# Editing a nanobody against a Flavobacteriales transcription elongation factor

The site on this transcription elongation factor from Flavobacteriales is chemically mixed: charged side chains on helices, hydrophobic ones on strands, and polar groups along loops. A nanobody has to cover these surfaces while replacing the hydrogen bonds they otherwise make with water. No experiment stands behind what follows; structures and binding outcomes alike are predictions.

Target sequence: MNKKHIRKDVIQHLIQLKQNEIDALKESERIYAEGADLDEESSLELDDFAQQSQSTDAARSLRVRINQATEDLENFKALKPELVDEITEGNVVFTDKVNFVIGLSFKDFEWENKKFVGISTQAPIFDALVGKRAGDKLEFNGINYTIEEIL

Starting nanobody: QVQLVESGGGSVQAGGSLRLSCAASGNTDSINTMGWFRQGPGKEREGVASIYTAINDIYYTDSVKGRFTISQDNAKNTIYLQMNSLKPEDTAMYFCAGNSRGVPFPKVPLEEFYWGRGTQVTVSS

Folding the sequences together gives this model.
Amino acid sequence: MNKKHIRKDVIQHLIQLKQNEIDALKESERIYAEGADLDEESSLELDDFAQQSQSTDAARSLRVRINQATEDLENFKALKPELVDEITEGNVVFTDKVNFVIGLSFKDFEWENKKFVGISTQAPIFDALVGKRAGDKLEFNGINYTIEEIL
Amino acid sequence: QVQLVESGGGSVQAGGSLRLSCAASGNTDSINTMGWFRQGPGKEREGVASIYTAINDIYYTDSVKGRFTISQDNAKNTIYLQMNSLKPEDTAMYFCAGNSRGVPFPKVPLEEFYWGRGTQVTVSS
Repeated sequence: MNKKHIRKDVIQHLIQLKQNEIDALKESERIYAEGADLDEESSLELDDFAQQSQSTDAARSLRVRINQATEDLENFKALKPELVDEITEGNVVFTDKVNFVIGLSFKDFEWENKKFVGISTQAPIFDALVGKRAGDKLEFNGINYTIEEIL
Repeated sequence: QVQLVESGGGSVQAGGSLRLSCAASGNTDSINTMGWFRQGPGKEREGVASIYTAINDIYYTDSVKGRFTISQDNAKNTIYLQMNSLKPEDTAMYFCAGNSRGVPFPKVPLEEFYWGRGTQVTVSS
């Protein structure tokens, strides 16, 4: 059982999932940007203007989200975690419930038939997790976790 | 493309109840937190309740604590807002919202949200 190998594989899987999210956002941005390029000379109807404005606003919102997600992913990739006794950024935390990857927010995902969630250090549950060690217990939002392993 | 579709708005008398629903569809991989904003007449849009769905991390603004309950049905990609003991001050357009930040809604800039079209809630005295 190689702990650094397991941590590396889980983290690489999450990185790929996050990149897939970013790529999907970029495709959505492209679609809305094309909708904003409607031929204005051929239409003066209010419905056409409203659709163009909505497409432009959607594309701007997506660009903001793409930029933020890209920055978050790059910061996560730059982490150099060590195997330590206490939970910190870049660790993979195994519990008797869902498992956590610390440092990048992401929805639940599966890896080797185990469920994981990506947790931002700005999330309230991070404050409950930081500093915990294997064997420790915590309660968060009515759920009792036992920390089984920290990689 | 992500779509958020609200339903359940309407008019009620003070003290009454309403239940809002919001169904998410499309590429929902970029959504890990869903919830509700509201915008009353002449007011700024404010976060009401949010849920980080994977870990059930729930936030409520102070004015609705004890009266409103957010919940989820992950099988349907749907969240609900049960609004009890409604007051005239709760009158607003309610917007379903989602993002990928995994933190309570007030900590997220408004431009980072996916938005629904809104559903009107009117509470008469």

Numbering is sequential along each chain and follows no antibody scheme. Residues belong to the nanobody unless marked as the target's. Each mutant is made from the template, the best design so far, and compared with it.

## 1. N32I and E112M

There is reason to expect that N32I with E112M makes binding stronger. In CDR1, Asn32 hydrogen-bonds to target Ser105 and touches target Lys107, whereas Ile32 lies along target Ser105, Phe106 and Lys107. In CDR3, Met112 keeps the glutamate's contact with target Gln68 and adds target Arg65. Elsewhere, some contacts lapse, while Arg101 gains a salt bridge to target Asp72. Broader nonpolar packing may explain the gain, but neither edit is isolated. This mutant becomes the template.

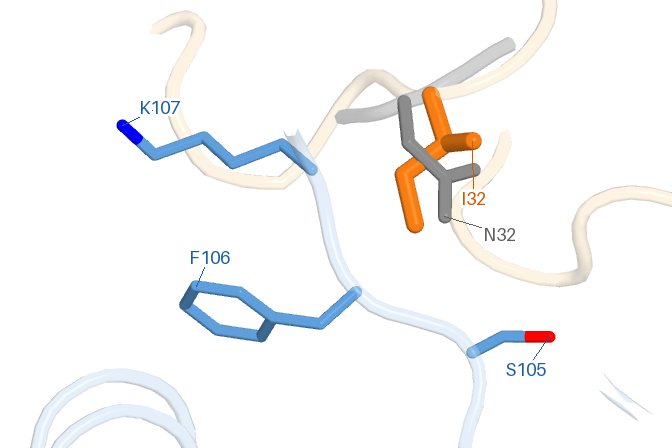
N32I beside target Ser105, Phe106 and Lys107, with the old side chain gray, the new one orange and the target's residues blue. In every panel, a dashed line is a polar contact in that particular model; only those that persist from model to model count as bonds in the text.

## 2. G102S and M112D

What G102S and M112D do to predicted binding is weaken it greatly. In CDR3, Gly102 only grazes the target, while Ser102 hydrogen-bonds to target Ser105 and Ser120. However, Asp112 gives up the methionine's packing, and Arg101 loses its bonds to target Asp72 and Ser105. The serine's new bonds may come at its neighbour's expense.

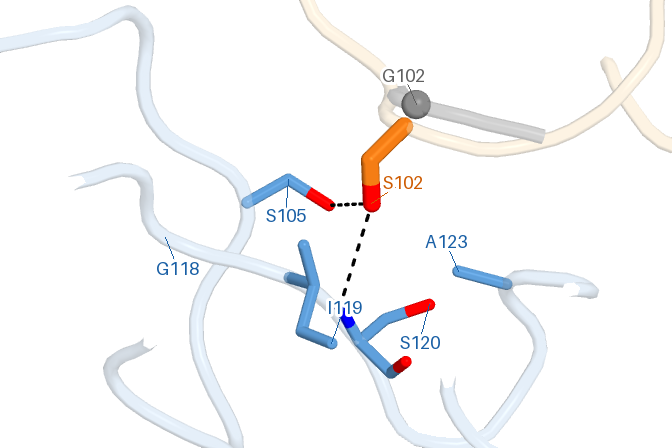
G102S with target Ser105, Ser120 and Ala123.

## 3. N27R and I55N

Entry for N27R with I55N: relative to the template, predicted binding deteriorates sharply. In the template, Asn27 of CDR1 brushes target Ala24, and Ile55 of CDR2 rests against target Ile125. The mutant cannot be placed reliably, so its contacts are unknown. A polar amide may suit that hydrophobic spot poorly, though Arg27 could contribute.

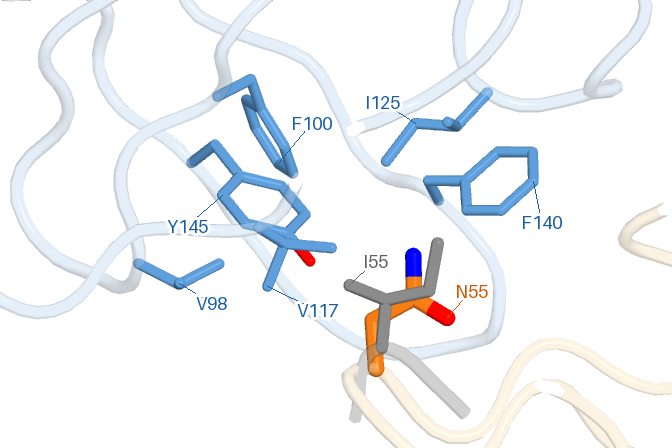
I55N laid onto the template's pose, near target Phe100, Val117 and Ile125.

## 4. I32L and N56Q

With I32L and N56Q, the modelled interaction is essentially undisturbed. Leu32 covers the same target residues as isoleucine, suggesting that either shape fits. In CDR2, Gln56 keeps the backbone hydrogen bond to target Asn141 and reaches target Ile143, while Tyr52 and Asp57 lose hydrogen bonds. Gains and losses may cancel, and the template stays.

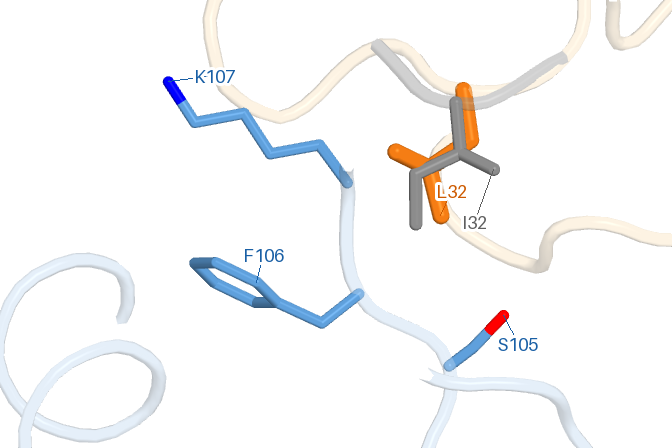
I32L with target Ser105, Phe106 and Lys107.

## 5. I55M

There is reason to expect that I55M makes binding much weaker. Ile55 sits against target Ile125, and with methionine no dependable binding geometry emerges. Since this edit stands alone, hydrophobicity by itself appears insufficient here. The compact, branched isoleucine probably fits where a longer, flexible chain does not.

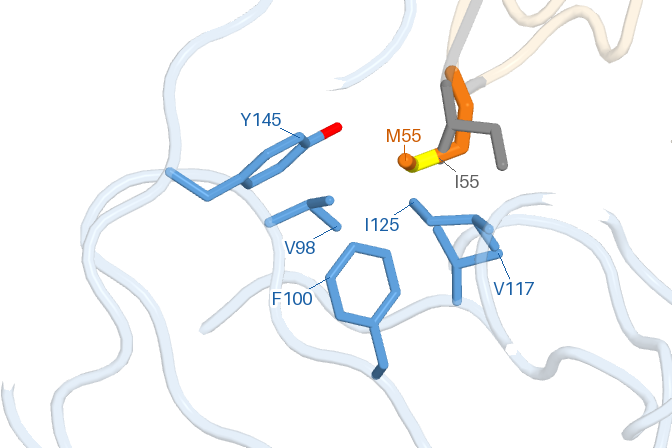
I55M laid onto the template's pose, near target Val98, Phe100 and Ile125.

## 6. I55N and D57Y

What I55N and D57Y do to computed binding is weaken it severely. They replace the isoleucine touching target Ile125 and an aspartate that meets target Pro124, Phe140 and Asn141. The mutant's position is too uncertain to yield contacts. The result fits a need for Ile55, although the bulky tyrosine may also interfere.

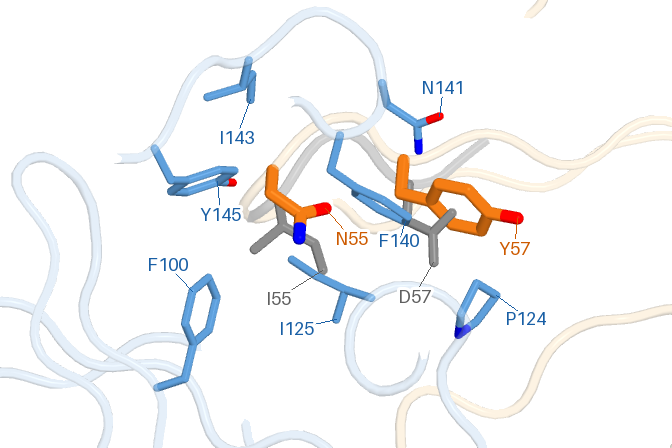
I55N and D57Y laid onto the template's pose, near target Pro124, Ile125, Phe140 and Asn141.

## 7. I32N and R101E

Entry for I32N with R101E: predicted binding falls far below the template's. Asn32 regains its hydrogen bond to target Ser105 and still touches that loop. Glu101 loses the arginine's contacts with target Gln68 and Ser105, and puts a negative charge beside target Asp72, the former salt-bridge partner. Repulsion is the likelier cause, though the edits are not separated.

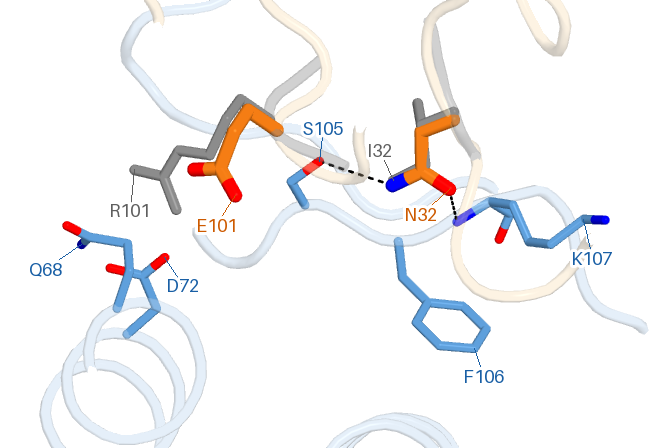
R101E and I32N with target Gln68, Asp72, Ser105 and Lys107.

## 8. S30R and Y114I

Under S30R and Y114I, the predicted interaction is about as strong as before. Ser30 in CDR1 only skims the target, whereas Arg30 stretches along target Glu21, Ala24 and Leu25. In CDR3, Ile114 still touches target Arg65 but lacks the tyrosine's hydrogen bond. Added packing may offset that loss. Neither edit is kept.

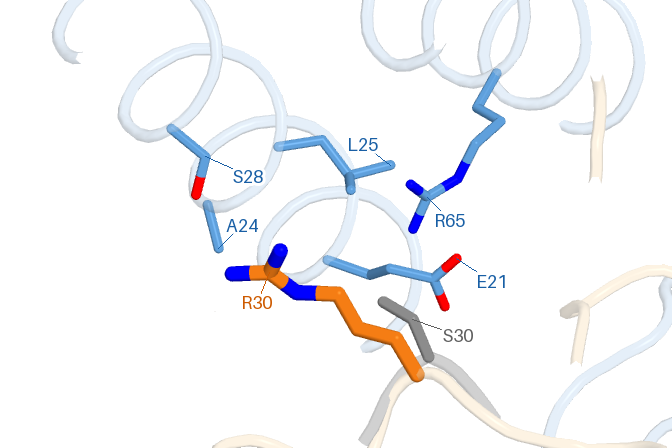
S30R with target Glu21, Ala24 and Leu25.

## 9. T28D and Y114G

There is reason to expect that T28D with Y114G makes binding stronger. Thr28 in CDR1 has no lasting contact, but Asp28 forms a salt bridge with target Arg65, which position 114 releases on becoming glycine. The nanobody shifts: Ser30 hydrogen-bonds to that arginine and Phe113 leans on it, while Met112 loses its packing. Removing the tyrosine may let the aspartate approach, so the credit belongs to the pair. This mutant becomes the template.

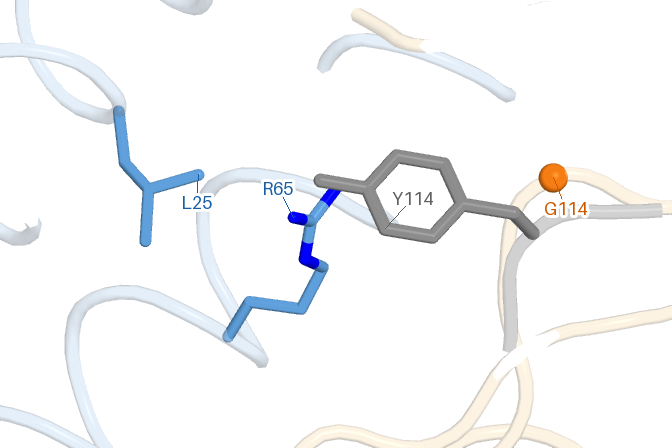
Y114G with target Leu25 and Arg65.

## 10. I58Y

What I58Y does to predicted binding is weaken it. Ile58 in CDR2 hardly reaches target Asn141, while tyrosine presses against it, and Tyr52, Ala54 and Asn56 also gain contacts. These additions do not explain the decline.

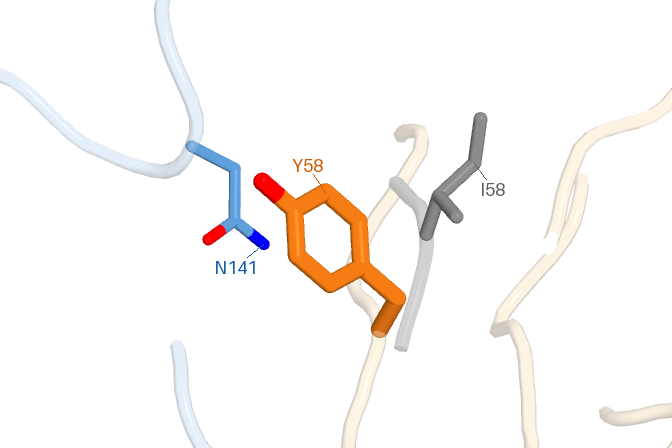
I58Y with target Asn141.

## 11. D57P

Entry for D57P: relative to the template, computed binding deteriorates. Proline keeps the contact with target Phe140 and touches target Asn141, but without the aspartate's hydrogen bond. That bond also lapses in mutant 4 at no net cost, so the missing charge or a constrained backbone may matter more.

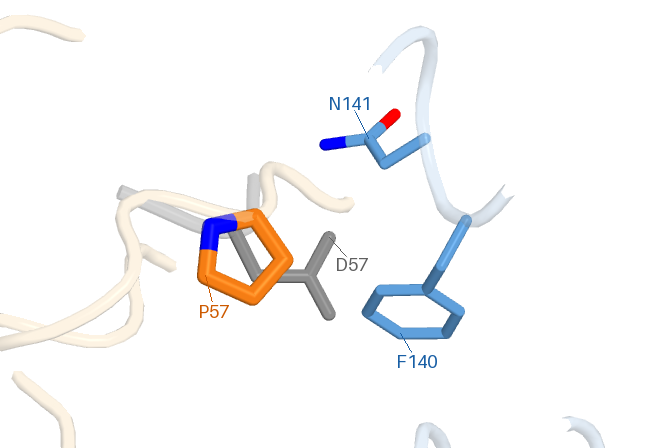
D57P with target Phe140 and Asn141.

## 12. Y52I and R101I

Due to Y52I and R101I, the modelled interaction is badly undermined. In the template, Tyr52 of CDR2 touches target Val117 and hydrogen-bonds to the backbone of target Gly118, while Arg101 engages target Gln68, Asp72, Ser120 and Gln122. No trustworthy placement is found for the mutant. Isoleucine offers neither a hydroxyl nor a charge, and either loss could be responsible.

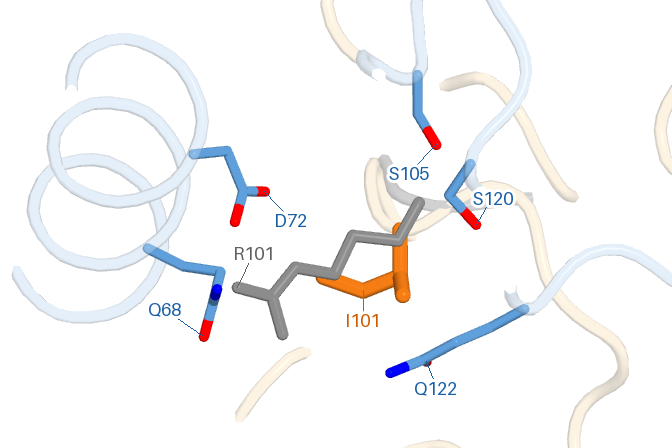
R101I with target Gln68, Asp72, Ser120 and Gln122.

## 13. S30R and D57N

There is reason to expect that S30R with D57N makes binding weaker. Arg30 stays against target Glu21 but loses the serine's hydrogen bond to target Arg65. Asn57 stays against target Phe140 but loses the charge and the bond to target Asn141. Either edit may be costly, since the apparent tolerance of Arg30 in mutant 8 predates the nanobody's shift.

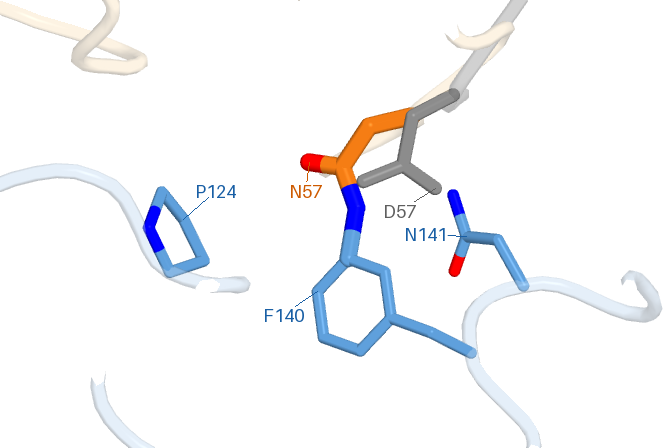
D57N with target Pro124, Phe140 and Asn141.

## 14. G102P

What G102P does to modelled binding is weaken it. Proline settles against target Gln122 and Ala123, where glycine makes only glancing contact with the target, but Ile32, Tyr52 and Val103 each lose some packing. Together with mutant 2, this suggests that CDR3 benefits from glycine's small size or backbone freedom.

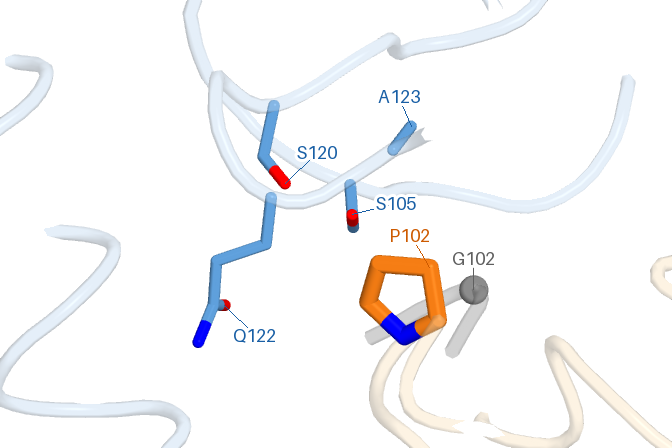
G102P with target Gln122 and Ala123.

## 15. P106G

Entry for P106G: against the template, predicted binding declines. Neither residue at this CDR3 position holds a contact with the target, yet Ile32 loses touch with target Lys107. The effect is presumably indirect, with proline's rigid ring supporting a loop shape that glycine loosens.

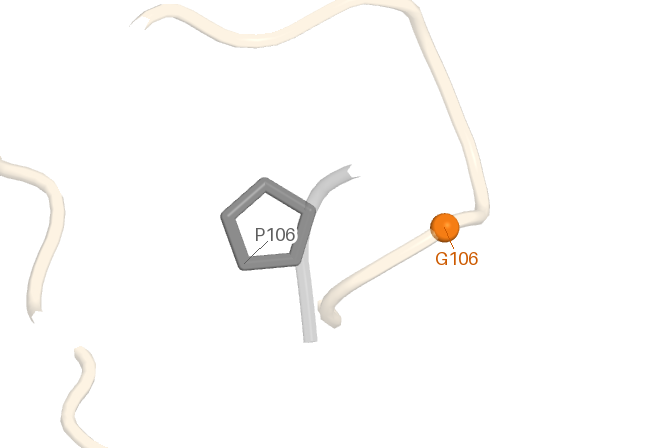
P106G, with no target residue close enough to be drawn.

## 16. S30T

With S30T, the computed interaction is practically undisturbed. Like serine, threonine touches target Glu21 and hydrogen-bonds to target Arg65. The shared hydroxyl seems to do the work, and the extra methyl brings no evident benefit. The template keeps serine.

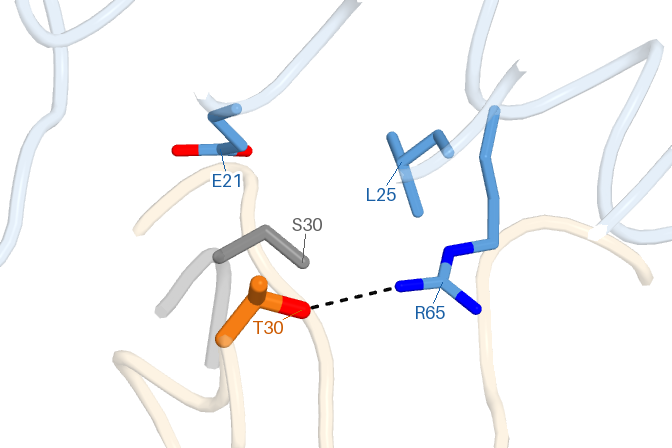
S30T with target Glu21, Leu25 and Arg65.

## 17. F113E

There is reason to expect that F113E makes binding far weaker. Phe113 in CDR3 lies against target Arg65. Glutamate keeps that contact and adds a salt bridge, while Asp29 loses its packing with target Lys107. The contacts hardly explain so large a drop. The ring may support the loop's shape, or the new charge may be costly to strip of water.

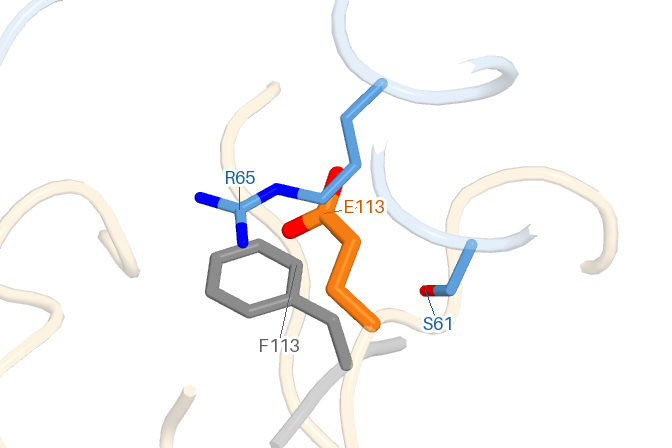
F113E with target Ser61 and Arg65.

## 18. I58V

What I58V does to predicted binding is strengthen it. Valine, like isoleucine, only brushes target Asn141, while contact with target Val117 passes from Tyr52 to Ala54. The contacts give no clear cause, but a smaller side chain may let CDR2 settle, consistent with the decline for tyrosine. The edit is kept.

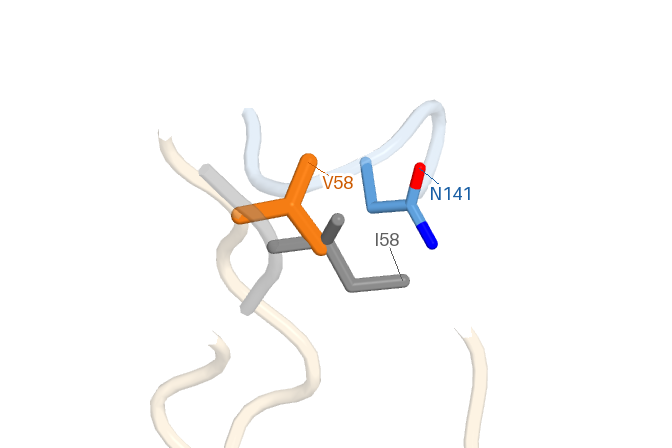
I58V with target Asn141.

## The final design and what the target favors

Mutant 18 is the best design overall. It carries T28D, N32I, I58V, E112M and Y114G, has a confidently modelled interface, and is predicted to bind far better than the starting nanobody.

Final sequence: QVQLVESGGGSVQAGGSLRLSCAASGNDDSIITMGWFRQGPGKEREGVASIYTAINDVYYTDSVKGRFTISQDNAKNTIYLQMNSLKPEDTAMYFCAGNSRGVPFPKVPLEMFGWGRGTQVTVSS

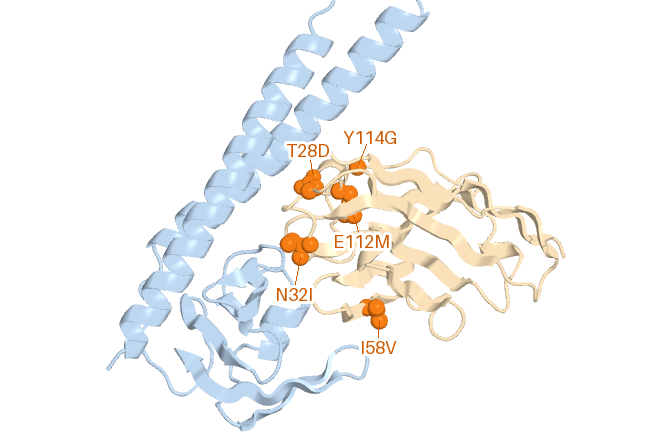
The whole final complex, with the target pale blue, the nanobody pale orange and the side chains that differ from the start as orange spheres.

In CDR1, the predictions favor acidic Asp28 and Asp29 opposite target Arg65 and Lys107, a small hydroxyl side chain at 30, and isoleucine or leucine at 32 along target Ser105 to Lys107. Asp28 is favored in combination with Gly114.

In CDR2, they favor Tyr52 bonded to the backbone of target Gly118, branched Ile55 against target Phe100 and Ile125, Asp57 beside target Phe140, and a small valine at 58. In CDR3, they favor positive Arg101 facing target Glu71 and Asp72, aromatic Phe113 against target Arg65, and Gly102 and Pro106, probably for loop shape.

The predictions argue against methionine or asparagine at 55, proline at 57 or 102, tyrosine at 58, glutamate at 113, and loss of the positive charge at 101. Extra contacts alone are a poor guide, since several mutants gain packing or a salt bridge and are still predicted to bind worse.